Reading mutations in a minibinder against thioredoxin H-type 5

The target is thioredoxin H-type 5 from the grass tribe Andropogoneae, and the binder is a helical miniprotein of 68 residues.

Target sequence: MSLTTQVFGPPGYRRWWIYYIVNDTDQLSKALNRHDHLVVFMFSAEWNEPCKAMKKPFRDMARARKMQAVFCLVDIDKLKDAVAQQFQVEALPTFVLYKNGIQKERVVGAKVDDLRAAIDRNI

Starting binder sequence: MEGYDLAAMTPAEILRLARLYRIGRVRDFFAASDAIERMNLSESERKRAIRELLRYFSDEMARRQREQ

Here is the predicted structure of the unmutated complex.
């Protein structure tokens, strides 16, 4: 799988993978094929303030649950067809939980406690 | 924005429509953005139009989030 993790400190620092950045349909397919894990997608845009506010909680949840779940950040502007047609994302941020190729739950909005609860119900 | 011919509108008209009806769905952002990109605009006109569109959708989506 060629997903990229994007957790950066100051220049010159190496960081462990915490979550994956999904930039194309190949990476999306690979994330969906993680049948042995819960996959948590965050549909996001860099220009959207609620998405910016959710990045730290999302990263913290990913760190805490790295053994149980795979966390993926999806930029809506890079995957417009999948965002609109496959996932039917209409508000930002939207979180979609997948397991074994099946959509388990969906959390719409920057609702930290709801997301945490949804993740814990499905790991 | 379903039901509107965005290609027949100016960027200002698209933005006025979005404000009037408080449009904030991701699909409407894609439709408005794609319409503006296809217009015969100068580079500066297109950049300004997209910047205004992004500001509107970011503000409106944030407002909707606060109402939930």
């Amino acid at each position: 799988m060629s997903l990229t993790t994007q957790v950066f400190g100051p220049p010159g620092y190496r960081r462990w993978w915490i979550y994956y950045i999904v930039n194309d349909t190949d990476q999306l397919s690979k994330a969906l094929n993680r049948h042995d894990h819960l996959v948590v997608f965050m549909f996001s845009a860099e220009w959207n303030e609620p998405c910016k506010a959710m990045k730290k909680p999302f990263r913290d949840m990913a760190r805490a649950r790295k053994m149980q779940a795979v966390f993926c950040l999806v930029d809506i502007d890079k995957l417009k067809d999948a965002v609109a047609q496959q996932f039917q994302v209409e508000a930002l941020p939207t979180f979609v939980l997948y397991k074994n190729g099946i959509q388990k739950e969906r959390v719409v909005g920057a609702k930290v406690d709801d997301l945490r609860a949804a993740i814990d119900r499905n790991i | 924005m379903e039901g509107y011919d965005l290609a027949a509108m100016t960027p200002a008209e698209i933005l006025r429509l979005a404000r009037l009806y408080r449009i904030g769905r991701v699909r409407d952002f894609f439709a408005a953005s794609d319409a503006i990109e296809r217009m015969n605009l100068s580079e500066s006109e297109r950049k300004r139009a997209i910047r205004e569109l992004l500001r509107y959708f970011s503000d409106e989506m944030a407002r909707r989030q606060r109402e939930q």

The site on the target includes Trp47 through Pro50, a helical patch of Ile76, Asp77, Lys80, Val83 and Ala84, and loops carrying Val89 through Pro93, Gly109 and Ala110. The binder meets it with its second and third helices. All structures and binding outcomes here are computed, not measured. Each mutation is made in the binder and judged against the parent, meaning the best design so far.

Binder Ser58, in the third helix, rests against target Trp47 and hydrogen-bonds to its backbone. Is S58M an upgrade? No, it is a large predicted downgrade, and the parent stays. No reliable bound structure emerges, but methionine lacks the hydroxyl and may be too long for this close approach.

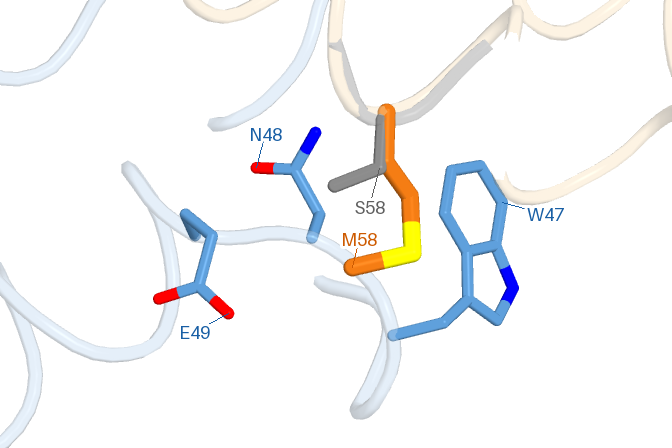
S58M laid onto the parent's pose, with the old side chain gray, the new one orange, and target Trp47, Asn48 and Glu49 blue. The close-ups each come from a single predicted structure, whose polar contacts are dashed; the discussion ignores those that don't recur across predictions.

In the second helix, binder Val26 nestles against target Val89, Glu90, Ala91 and Leu92, and its backbone hydrogen-bonds to that of Glu90. Is complex formation favoured or disfavoured by V26R? Strongly disfavoured, by prediction, so valine stays. The variant cannot be placed with confidence, perhaps because a long, charged side chain suits this compact, largely nonpolar spot poorly.

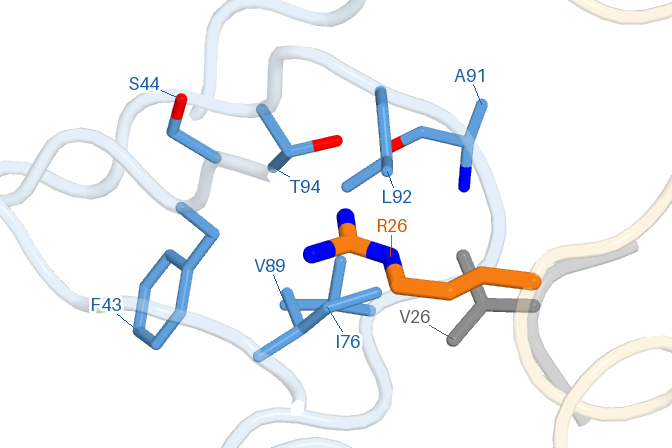
V26R laid onto the parent's pose, near target Ile76, Val89, Ala91 and Leu92.

Binder Phe29, also in the second helix, lies against target Trp47. Does F29Y leave binding intact? Yes, and predicted binding improves greatly, making this design the parent. Tyr29 keeps the Trp47 contact, reaches target Ile76 and Asp77, and hydrogen-bonds to Asp77. The added hydroxyl probably supplies a partner for the carboxylate at no cost to aromatic packing.

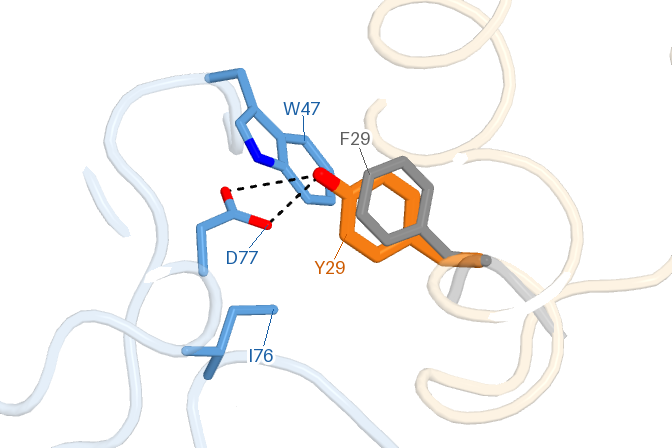
F29Y beside target Trp47, Ile76 and Asp77.

Binder Tyr29 now spans target Trp47, Ile76 and Asp77. Say what Y29Q does to the interaction. It loosens the modelled interaction sharply, and tyrosine is kept. There is no dependable pose to inspect. Glutamine can also donate hydrogen bonds, so the result suggests that the ring's surface and reach matter.

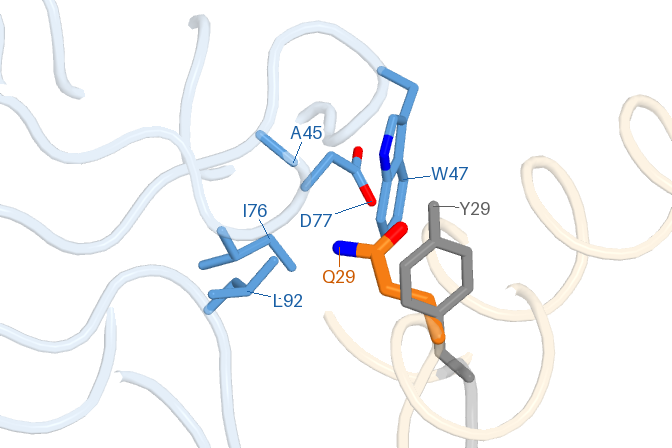
Y29Q laid onto the parent's pose, near target Trp47, Ile76 and Asp77.

Late in the third helix, binder Gln65 touches target Gly109 and hydrogen-bonds to the backbone of Ala110. How would you characterise the impact of Q65S on the bound state? The computed bound state is destabilised, so the parent stands. Ser65 only grazes those residues and is probably too short to make the hydrogen bond.

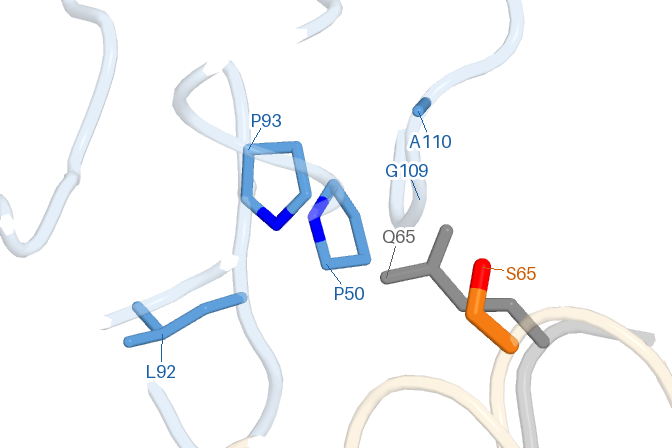
Q65S near target Pro50, Gly109 and Ala110.

Binder Arg27, in the second helix, holds target Glu90 through packing, a salt bridge and a hydrogen bond from its own backbone. Estimate whether R27V improves, impairs or maintains binding. It is predicted to impair binding severely and is dropped. No trustworthy pose results, but losing the charge pair is a plausible cause.

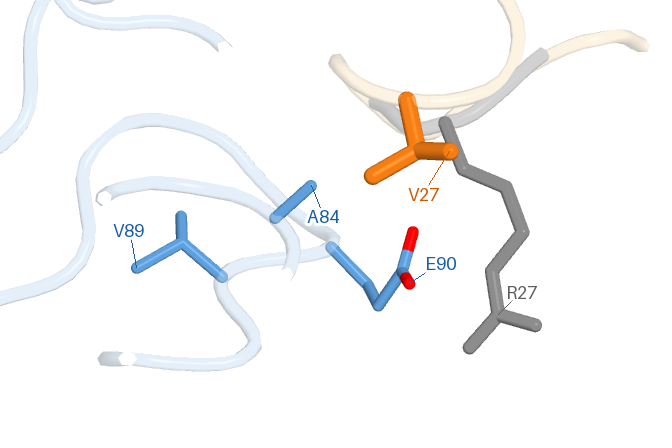
R27V laid onto the parent's pose, near target Ala84, Val89 and Glu90.

Binder Met61, in the third helix, contacts target Trp47 and Leu92. Is M61F an upgrade? No, the prediction is a steep downgrade, and methionine stays. Phe61 touches the same residues, but binder Ser58 loses a hydrogen bond that it makes to the target's Glu49 backbone in the parent. The rigid ring may nudge the helix out of place.

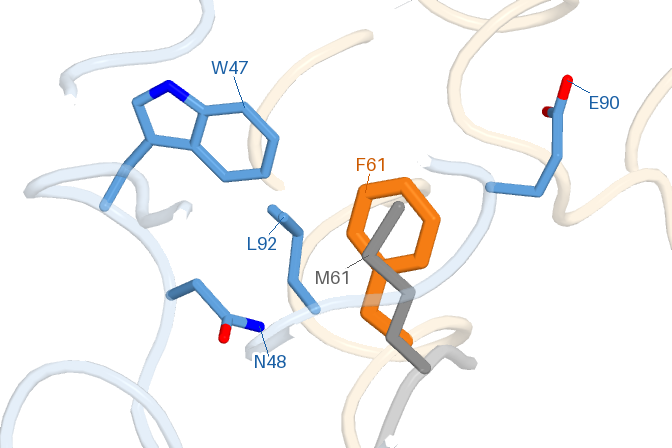
M61F beside target Trp47, Asn48 and Leu92.

Return to binder Arg27 and its salt bridge with target Glu90. Is complex formation favoured or disfavoured by R27H? Heavily disfavoured in the calculation, so arginine remains. The bound arrangement is uncertain. Histidine is shorter and mostly neutral, so, like valine, it probably cannot replace the charge pair.

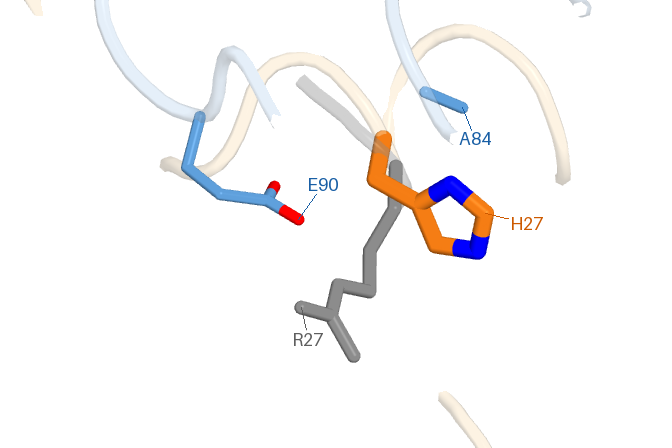
R27H laid onto the parent's pose, near target Ala84 and Glu90.

Binder Leu20 sits in the first helix and makes no lasting contact with the target. Does L20R leave binding intact? Yes, and it improves predicted binding, so this design becomes the parent. Arg20 has no consistent target partner either, and the contacts do not explain the gain.

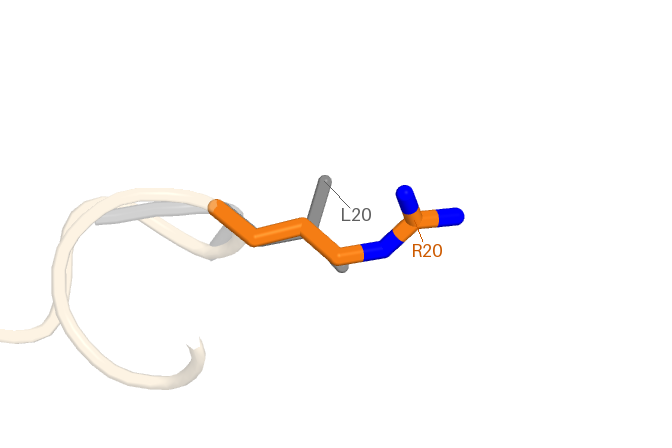
L20R, with no target residue close enough to be drawn.

Binder Gln65 still meets target Gly109 and bonds to the Ala110 backbone. Say what Q65R does to the interaction. It loosens the predicted interaction and is set aside. Arg65 merely brushes Gly109, and the hydrogen bond is gone. Since both shorter and longer replacements lose that bond, glutamine's amide seems to sit at a suitable distance.

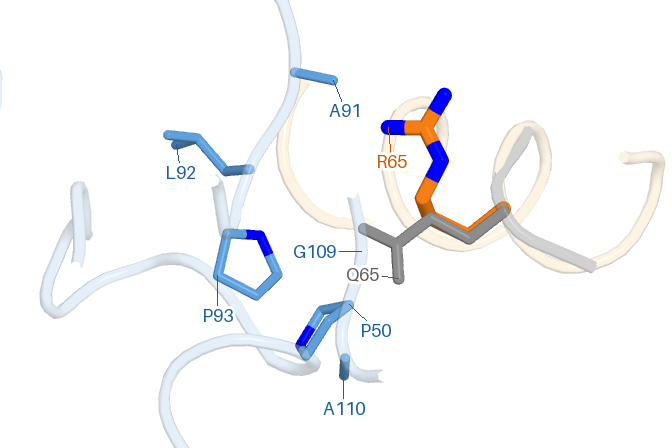
Q65R near target Pro50, Leu92, Gly109 and Ala110.

Binder Ala62, in the third helix, leans on target Pro50. How would you characterise the impact of A62K on the bound state? The modelled bound state is essentially unaltered, and the parent is retained. Lys62 also touches Pro50, presumably through its hydrocarbon stem, and forms no salt bridge with the target.

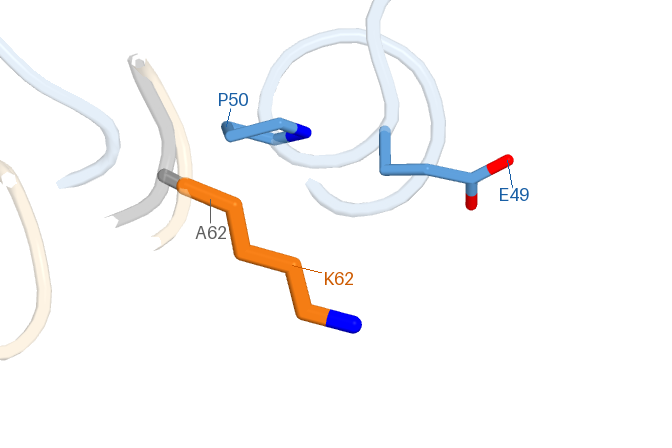
A62K beside target Glu49 and Pro50.

In this parent, binder Ser58 touches target Trp47 and hydrogen-bonds to the backbones of Trp47 and Glu49. Estimate whether S58H improves, impairs or maintains binding. A large impairment is expected, so serine stays. His58 contacts both residues without those bonds. Binder Tyr29 gains a hydrogen bond to Trp47, but binder Ala62 leaves target Pro50 and binder Gln65 loses its bond to target Ala110. The ring may prop the helix end away.

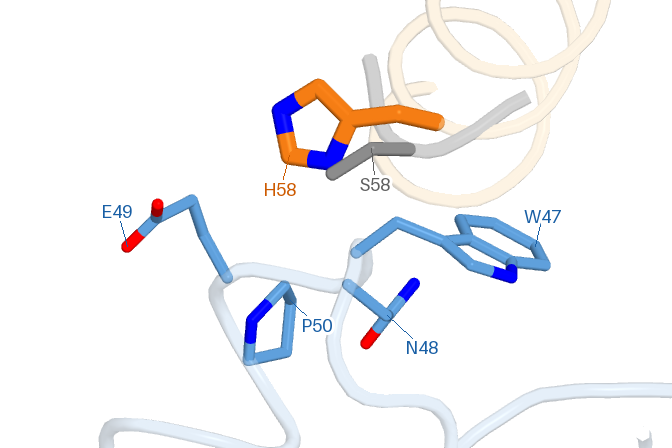
S58H beside target Trp47, Asn48, Glu49 and Pro50.

Binder Phe30, in the second helix, covers target Ile76, Lys80, Val83 and Ala84. Is F30L an upgrade? No, it is a major computed downgrade and is not kept. Leu30 no longer reaches Ala84. Binder Ser33 gains a hydrogen bond to Lys80, but the binder loses Asp34's salt bridge to Lys80, Arg27's backbone bond to target Glu90 and Phe57's contact with target Trp47. Underfilling this patch apparently shifts the wider interface.

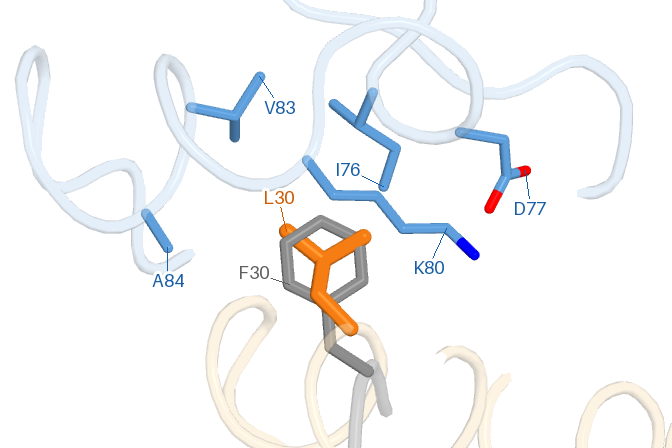
F30L against target Ile76, Lys80, Val83 and Ala84.

The patch under binder Phe30 combines nonpolar residues with target Lys80. Is complex formation favoured or disfavoured by F30D? It is predicted to be strongly disfavoured, and the parent holds. No convincing complex is obtained. Aspartate probably gives up the packing while bringing a negative charge near target Asp77.

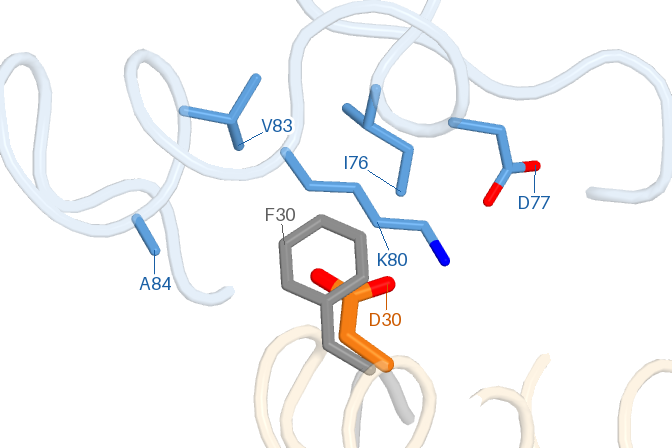
F30D laid onto the parent's pose, near target Ile76, Asp77, Lys80 and Val83.

Consider binder Phe30 again, on target Ile76, Lys80, Val83 and Ala84. Does F30W leave binding intact? Yes, predicted binding is essentially untouched, and phenylalanine is retained. Trp30 covers the same residues and hydrogen-bonds to target Asp77, while binder Val26 loses touch with target Val89. The gain and loss may cancel.

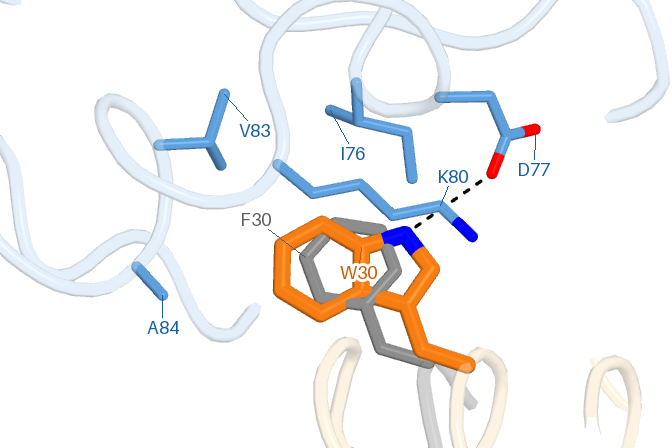
F30W against target Ile76, Asp77, Lys80, Val83 and Ala84.

Binder Val26 fits against the target loop from Val89 to Leu92, pairing backbones with Glu90. Say what V26M does to the interaction. It greatly loosens the computed interaction, so valine stays. Met26 reaches target Ile76 and keeps a hydrogen bond to Glu90, but loses target Ala91 and the backbone pairing. Binder Arg27 loses its packing and backbone bond with Glu90, and binder Phe57 leaves target Trp47. Extra length, even without charge, seems to unseat the binder.

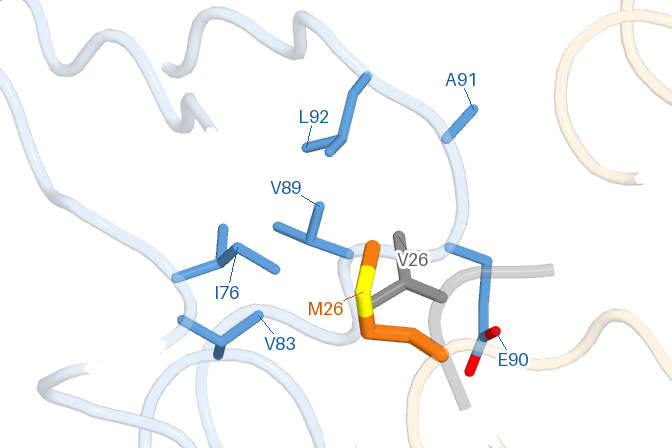
V26M among target Ile76, Val89, Glu90, Ala91 and Leu92.

Binder Leu54, in the third helix, rests on target Trp47. How would you characterise the impact of L54R on the bound state? The predicted bound state is stabilised, and this design becomes the parent. Arg54 still lies against Trp47 and adds a salt bridge to target Asp77, which probably outweighs binder Met61 losing contact with Trp47.

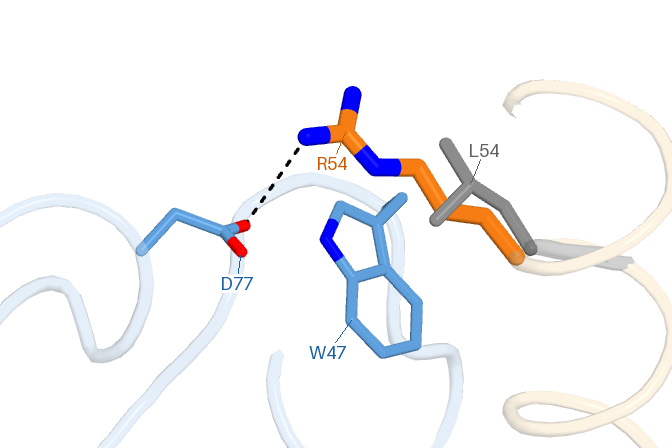
L54R beside target Trp47 and Asp77.

Binder Ser58 retains its hydrogen bonds to the target backbone at Trp47 and Glu49. Estimate whether S58D improves, impairs or maintains binding. It is expected to impair binding, leaving the parent in place. Asp58 bonds to target Asn48 and the Glu49 backbone, but loses the Trp47 bond and sits near Glu49's like charge. Binder Ala62 and Gln65 part from target Pro50, and Gln65 from target Gly109. Repulsion and added bulk may both contribute.

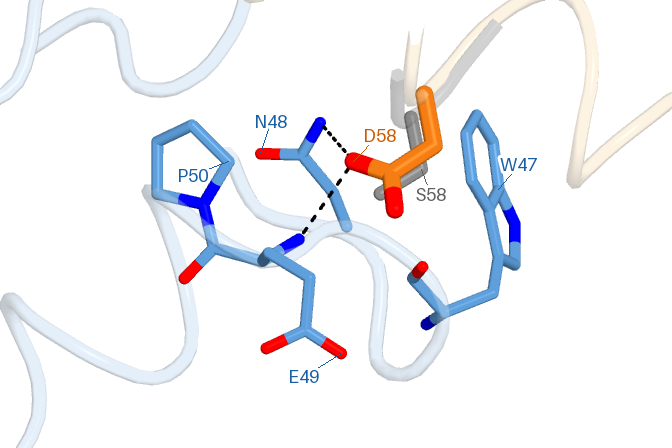
S58D beside target Trp47, Asn48, Glu49 and Pro50.

Take the same binder Ser58, tucked against target Trp47 and bonded to the nearby backbone. Is S58L an upgrade? No, it is a predicted downgrade, and serine is kept. Leu58 touches target Trp47, Asn48 and Glu49 without hydrogen bonding. Although binder Val26 gains a backbone bond to target Glu90, binder Ala62 and Gln65 lose the same packing as with aspartate. Size therefore seems to matter here regardless of charge.

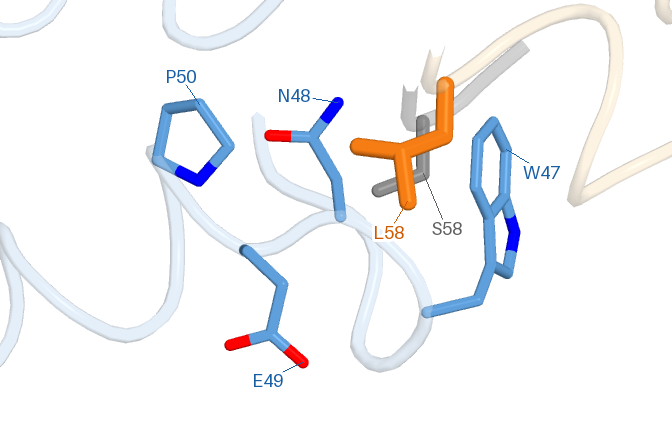
S58L beside target Trp47, Asn48, Glu49 and Pro50.

The best design overall is F29Y+L20R+L54R. It is predicted to bind far better than the start, and its interface is modelled with confidence.

Final binder sequence: MEGYDLAAMTPAEILRLARRYRIGRVRDYFAASDAIERMNLSESERKRAIRELRRYFSDEMARRQREQ

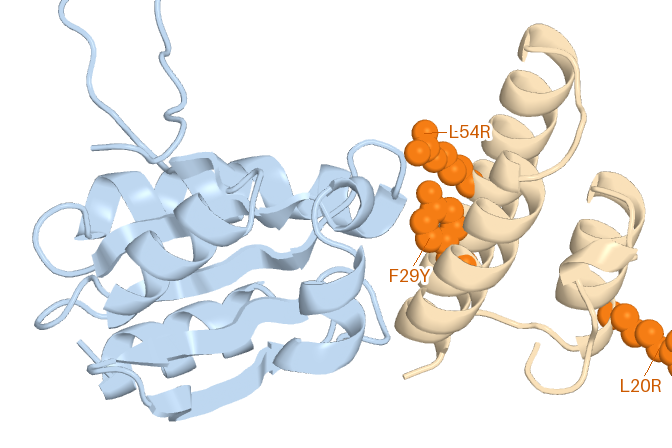
The final complex, with the target pale blue, the binder pale orange and the side chains of F29Y+L20R+L54R as orange spheres.

The predictions favour a second helix with compact Val26 against the target loop from Val89 to Leu92, Arg27 paired with target Glu90, and a large aromatic residue, phenylalanine or tryptophan, at position 30. At binder positions 29 and 54, they favour tyrosine and arginine respectively, each lying on target Trp47 while offering a polar tip to target Asp77. Further along the third helix, they prefer small, hydrogen-bonding Ser58, flexible Met61 and a Gln65 that reaches the target backbone.

Binder Asp34 and Phe57 contact target Lys80 and Trp47 respectively, though no mutation tests them. Binder position 62 tolerates lysine, and arginine is preferred to leucine at 20 for reasons the contacts leave open. The changes to avoid, by these predictions, are longer side chains at 26 or 58, loss of the positive charge at 27, loss of the ring at 29 or 30, phenylalanine at 61, and replacements at 65 that give up its hydrogen bond.